Side-chain changes in a nanobody against a RidA family protein

The target is a RidA family protein from Paraburkholderia. Its site is a largely helical surface beside beta strands, with a mix of nonpolar and charged side chains.

Target sequence: MEQSMRYSALGSLTSPKTKQRDNNPTIRPKLRWLMMSGNAHLLSSKRISTSIEEQSENVWRSTIDALEKAGMTVHDIVKVTQYLKLEEHIPLYSAIRDKYLEGAMPASTLLVVPHLDPSSRLVDVEIIAAKDDLEFSTKQ

Starting nanobody (VHH) sequence: QLQLVESGGGLVQAGGSLRLSCTASGSTAGMGWFRQGPGKEREFVAVIILRSGSTYYVDSVKGRFTISRDNAKNTLYLQMNSLKSEDTAVYYCAAYGDYYSARLYWGKGTRVTVSS

Predicted structure:
């Protein structure tokens, strides 16, 4: 398969609409993308829990909320990138993530990193999601 | 593909001890124990990281439970001392093979019943 990494700019919470230059009047697949930074919930949050359990729940609830606002579900996630501050948190975080993924199996990368911003952050999650919307360009 | 087989569960009186074992069929980067009590969600108990030997415990078991691993036998242990009725649960072994996917594999569980 021809691999193309067709992403918009980084840091967007909303999926960019593709600009169609081809006015083909037949049915055409239209791929919508969502790229979500884990820091989005930080901007709206007033307090960060010291608990990996609560932080993991919060980041995944925020992820679900963003997918819903984009008209997507967890089954539209194609890639999850996960950053943990402490390697011993991996099984507990992973169990919570799997609860929210409801059997979805996106490509997954998990890294243990020495620092997350702010310093009380124990976990951060980025996703890439894509939805193949069939869209008619004109009535026929 | 990674298979985990637990053993060592049983009935024990409060204040007693049990040792759980879990043998993995292949390489792991970390192994741990979860448990599910009656009517409750599965909860984390303890983990040991193969590379570093680091351990982490849920607060309710600190000082009473000890996680350890025999690398040569690919076997995880949980020594449970000073058992309480609240420790009654099905205990599940969990493991992951690498950091990148961090996919958890689960055993079938072993039942621990702590009688008063």

Every structure and effect described here comes from computer prediction of the complex, not from measurement. Residues are numbered sequentially along each chain, not by an antibody scheme. Each variant makes substitutions in the baseline, the best nanobody so far.

What does L104H do, given that the nanobody's Leu104 rests on target Pro91, Ser94 and Ala95?

Prediction: The variant is expected to be a much weaker binder, and no reliable pose emerges. Histidine's polar ring probably suits this largely nonpolar helical patch less well than leucine does.

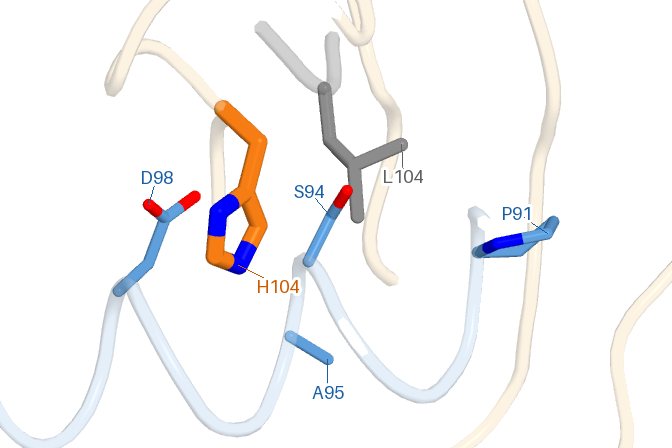
L104H is shown with the old side chain gray, the new one orange, and target Pro91, Ser94, Ala95 and Asp98 blue. Here and below, any dashes link polar atoms that lie close in one sampled model; some don't hold up in repeat predictions, and the text doesn't count them.

What follows from S54D with L104D? Ser54 only grazes target Glu88, while Leu104 covers the same helical patch.

Prediction: A far weaker binder is expected, with no dependable placement. Burying a charge at 104 or putting an acid beside target Glu88 could each be responsible.

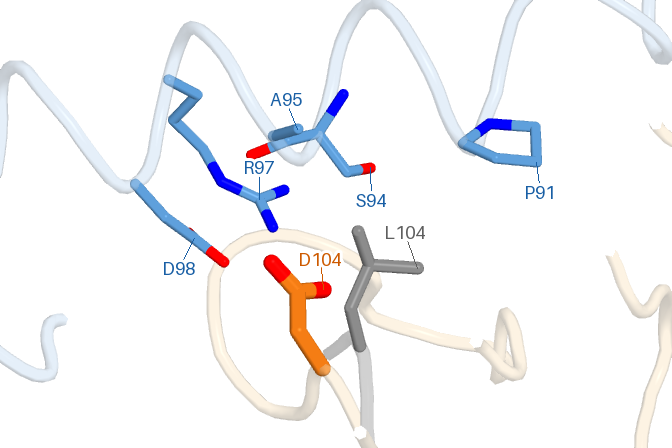
L104D appears with target Pro91, Ser94 and Ala95.

Val47 contacts target Glu88 and Pro91, and Ser54 skims Glu88. How does V47M with S54F fare?

Prediction: This variant cannot be placed confidently and is expected to be a much weaker binder. Both side chains grow, so crowding at either is plausible.

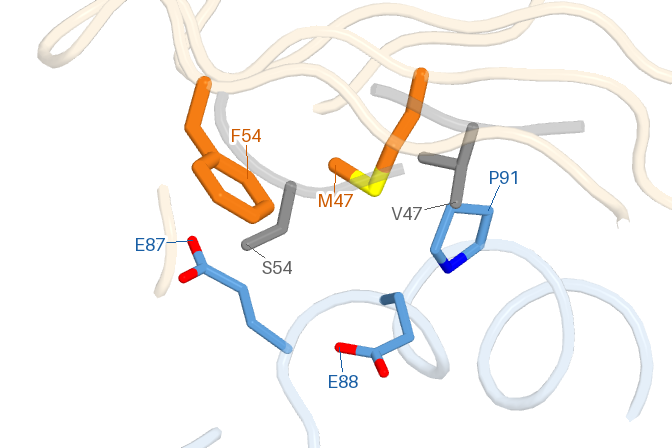
V47M and S54F are shown with target Glu87, Glu88 and Pro91.

What if Y56A and Y96K replace two tyrosines, Tyr56 against target Glu88 and His89, and Tyr96 against target Ile90 and Pro91?

Prediction: The expected result is a far weaker binder with an uncertain pose. Alanine removes a broad packing surface and lysine brings charge to nonpolar partners; either might explain it.

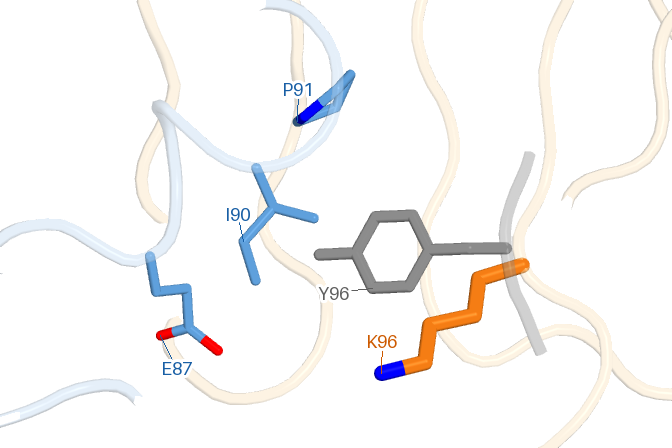
Y96K appears with target Glu87, Ile90 and Pro91.

How does Y96L alone compare, replacing the ring that lies on target Ile90 and Pro91?

Prediction: It is expected to be a stronger binder and becomes the baseline. Leu96 keeps both partners, while nanobody Ser54 settles against target Glu88 and nanobody Phe34 leaves target Pro91. A smaller nonpolar side chain may let the surfaces seat better.

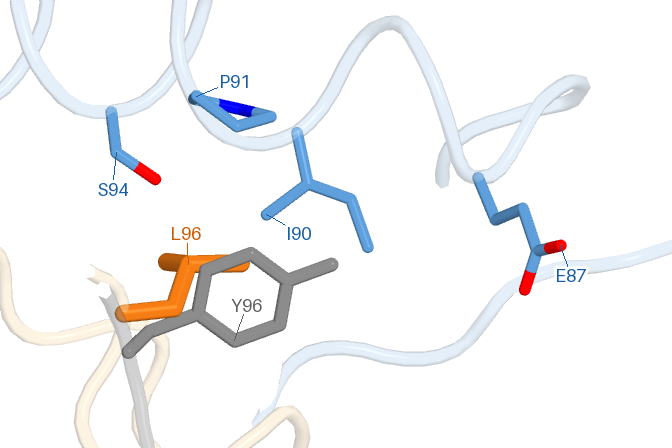
Y96L is shown with target Ile90, Pro91 and Ser94.

In this baseline, Val47 touches target Pro91, and Ser101 has a backbone hydrogen bond with target Ser108. What do V47L and S101E do together?

Prediction: They are expected to give a much weaker binder, without a trustworthy pose. Extra bulk at 47 or the new charge at 101 could be the cause.

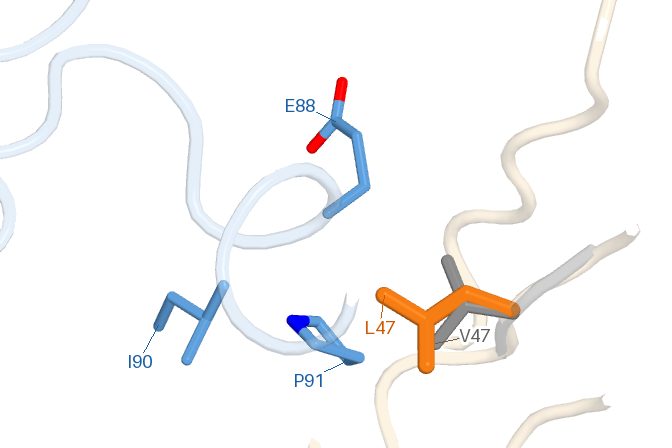
V47L appears with target Glu88, Ile90 and Pro91.

Arg51 forms a salt bridge with target Glu87, and Leu96 meets target Ile90 and Pro91. What comes of R51K with L96Y?

Prediction: A weaker binder is expected. Tyr96 keeps the same partners, and nanobody Phe34 and Tyr99 regain packing on target Pro91 and Glu87, respectively. However, Lys51 holds no lasting contact, nanobody Ser52 loses its hydrogen bond to target Glu87, and nanobody Ser54 leaves target Glu88. Undoing Y96L probably contributes, and lysine's share is unclear.

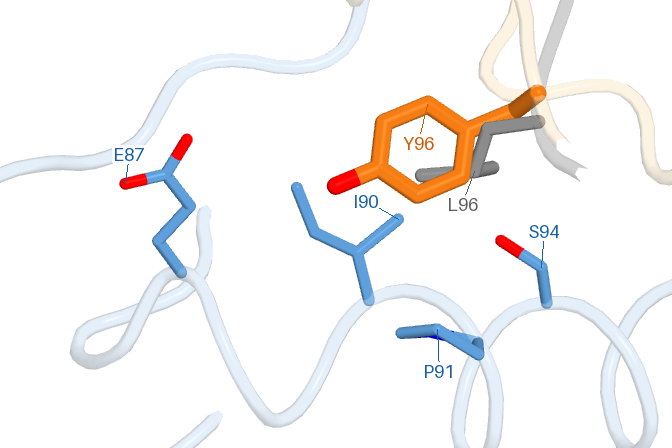
L96Y is shown with target Glu87, Ile90 and Pro91.

Does S101T matter, where serine makes a backbone hydrogen bond with target Ser108?

Prediction: The variant is expected to bind about as well as the baseline and is not carried forward. Thr101 preserves the bond, which presumably depends little on an added methyl group.

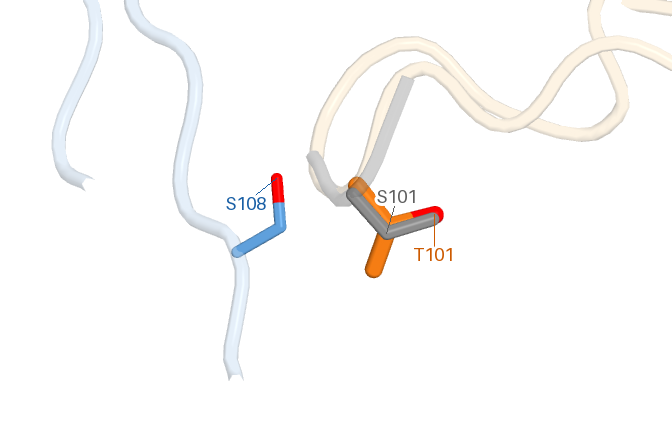
S101T appears beside target Ser108.

How does Y56M with L104R fare? Tyr56 now lies against target Ile52, Glu88 and His89, and Leu104 against target Pro91, Ser94 and Ala95.

Prediction: The variant is expected to be a far weaker binder, and its placement is unresolved. Like histidine and aspartate, arginine may be too polar for position 104, though losing Tyr56 could also count.

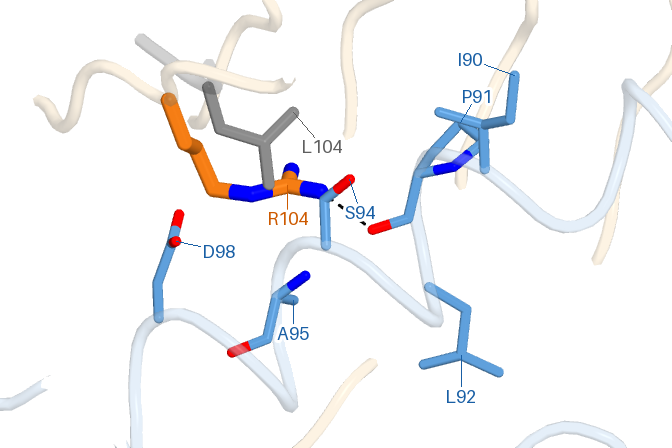
L104R is shown with target Pro91, Ser94, Ala95 and Asp98.

Ile49 touches target Glu87, Glu88 and Pro91, while Tyr56 spans target Ile52, Glu88 and His89. What is the effect of I49Y with Y56Q?

Prediction: A much weaker binder is expected, and no convincing pose is found. A ring may be too bulky at 49, or missed at 56.

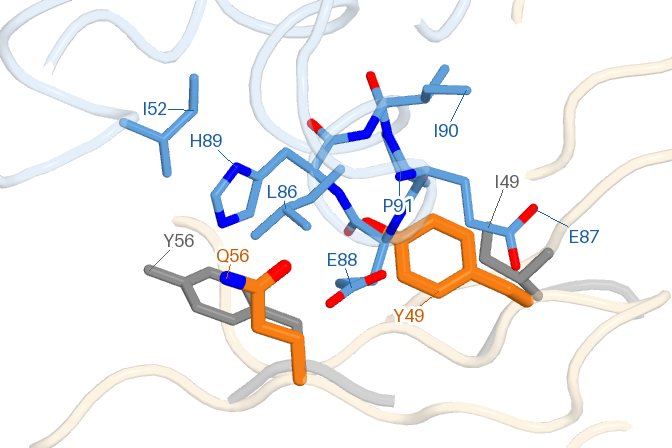
I49Y and Y56Q appear with target Ile52, Glu87, Glu88, His89 and Pro91.

What about I49M with S101T, where Ile49 rests on target Glu87, Glu88 and Pro91, and Ser101 bonds with target Ser108?

Prediction: The pair is expected to make a stronger binder, and both substitutions enter the baseline. Both positions keep their contacts, and nanobody Tyr99 gains packing against target Glu87. Since S101T alone changes little, methionine is the likelier source, perhaps because its flexible chain adapts to the surface.

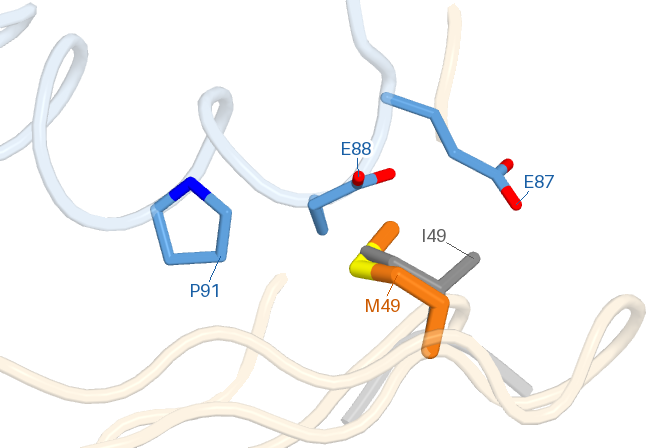
I49M is shown with target Glu87, Glu88 and Pro91.

Arg103 only brushes target Arg97 and Met105. What does R103G do?

Prediction: This variant is expected to be a weaker binder. Gly103 makes only glancing contact with target Arg97 and Asp98, so the contacts do not explain the loss. Glycine may loosen the loop at this point.

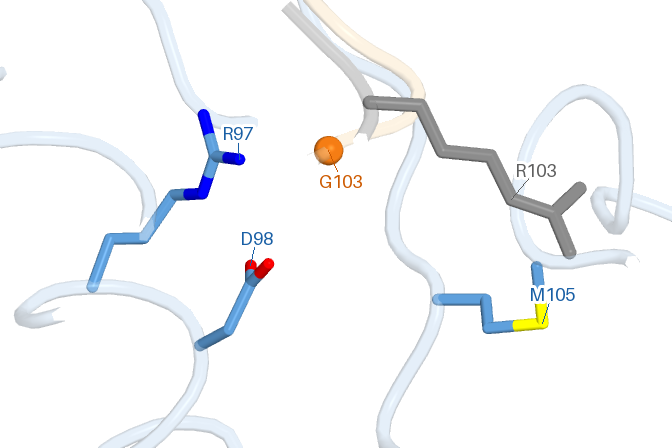
R103G appears with target Arg97, Asp98 and Met105.

What happens with A29Y, G97V, Y100G and A102G together? Ala29 and Gly97 have no lasting target contact. Tyr100 shares a backbone-to-backbone hydrogen bond with target Leu110, and Ala102 touches that leucine and has backbone hydrogen bonds with target Ser94 and Arg97.

Prediction: A stronger binder is expected, and all four are carried forward. Tyr29 and Val97 find no steady partner, while the glycines retain the hydrogen bonds. Nanobody Thr101 gains a backbone bond with target Arg97 and packing on Ser108, and nanobody Phe34 reaches target Leu92. Packing is lost between position 102 and target Leu110, and between nanobody Met49 and target Pro91. The loop may fit more comfortably, but no single substitution can be credited.

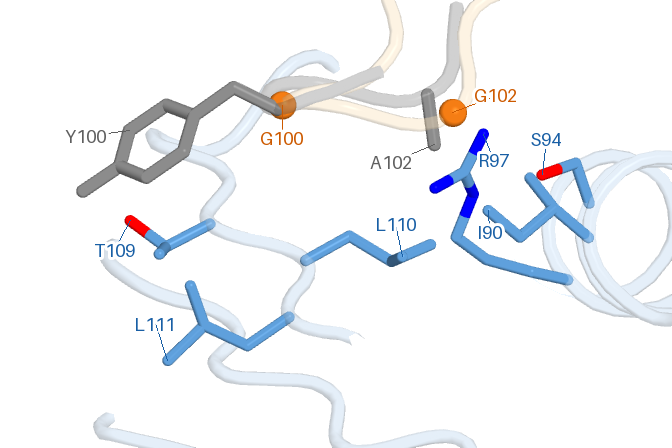
A102G and Y100G are shown with target Ser94, Arg97 and Leu110.

Ser54 sits against target Glu88. How does S54L change matters?

Prediction: It is expected to produce a much weaker binder. The nanobody shifts on the target, Leu54 has no stable partner, and nanobody Val47 loses target Glu88. The position seems to need a small, neutral side chain, consistent with the variants containing aspartate or phenylalanine there.

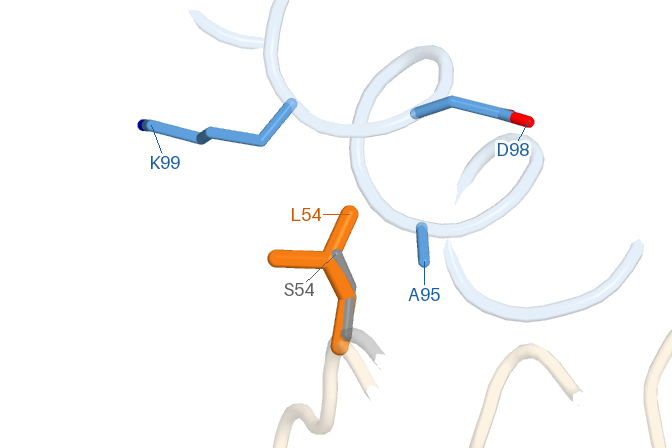
S54L appears with target Ala95, Asp98 and Lys99.

In the current baseline, Arg51 has no persistent contact with the target. What follows from R51H?

Prediction: The variant is expected to be a far weaker binder. His51 also lacks a steady contact, and nanobody Phe34 loses target Leu92. These changes hardly explain so large an effect, which may involve loop shape or attraction to the acidic surface.

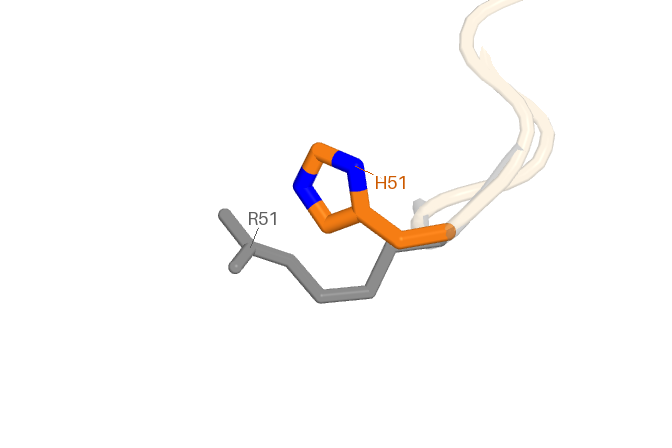
R51H is shown with no target residue near enough to draw.

How do V47K, R51S, G100F and R103L fare together? Val47 lies on target Glu88 and Pro91, Arg51 has no steady partner, Gly100 bonds to the backbone of target Leu110, and Arg103 grazes target Arg97.

Prediction: A much weaker binder is expected, with no reliable pose. Lysine may fit poorly against target Pro91, but the variant also removes two arginines whose individual replacements are unfavorable.

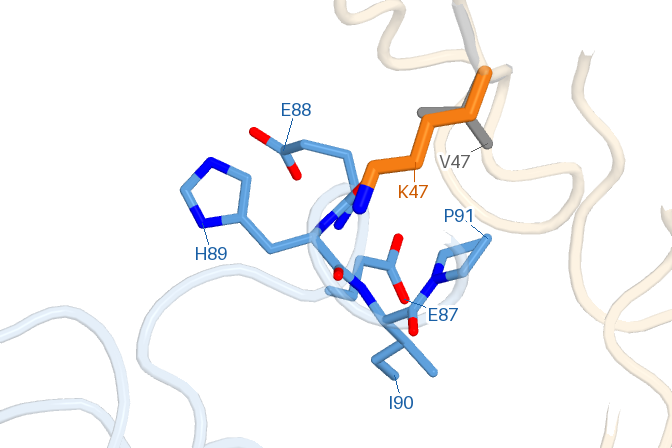
V47K appears with target Glu87, Glu88 and Pro91.

What do Y29I, M49S, G100D and T101S do? Tyr29 has no lasting contact, Met49 rests on target Glu87 and Glu88, and Gly100 bonds to target Leu110. Thr101 bonds to target Arg97 and touches Ser108.

Prediction: They are expected to yield a far weaker binder. Ile29 remains unengaged, and Ser49 keeps both partners while adding a hydrogen bond to target Glu87. Asp100 and Ser101 lose their backbone bonds and merely skim the target. Nanobody Val47 and Tyr56 leave target Glu88, Tyr56 picks up target Leu92, and nanobody Ser52 loses its bond to target Glu87. One new hydrogen bond apparently cannot offset these losses.

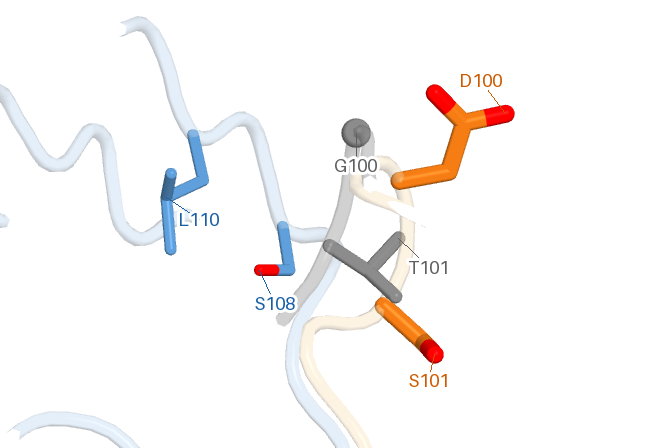
T101S and G100D are shown with target Ser108 and Leu110.

The best design overall carries A29Y, I49M, Y96L, G97V, Y100G, S101T and A102G. It is expected to be a much stronger binder than the starting nanobody, and its interface is predicted with confidence.

Final sequence: QLQLVESGGGLVQAGGSLRLSCTASGSTYGMGWFRQGPGKEREFVAVIMLRSGSTYYVDSVKGRFTISRDNAKNTLYLQMNSLKSEDTAVYYCAALVDYGTGRLYWGKGTRVTVSS

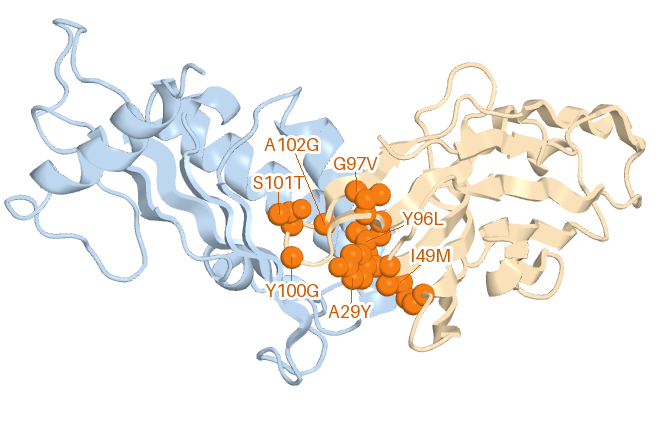
The whole final complex shows the target in pale blue and the nanobody in pale orange, with side chains that differ from the start as orange spheres.

The predictions favor nonpolar cover for the target helix from Ile90 to Ala95, supplied by nanobody Phe34, Phe44, Val47, Leu96, Leu104 and Trp106, with leucine preferred to tyrosine at 96. Around target Glu87 and Glu88, they favor a flexible Met49, a small Ser54, and hydrogen bonds from Ser52 and Tyr99. Nanobody Tyr56 adds broad packing and a hydrogen bond to target Glu53. Nanobody Glu41 forms a salt bridge with target Lys99, though it also lies near the like-charged target Glu57.

At nanobody positions 100 to 102, the favored design uses small residues that preserve backbone hydrogen bonds with target Leu110, Arg97 and Ser94. The predictions also favor keeping nanobody Arg51 and Arg103 despite their sparse contacts. They argue against polar side chains at 104 and bulk at 54. With less certainty, because those substitutions come in combinations, they also argue against enlarging Val47, replacing Tyr56, or adding charge at 96, 100 or 101.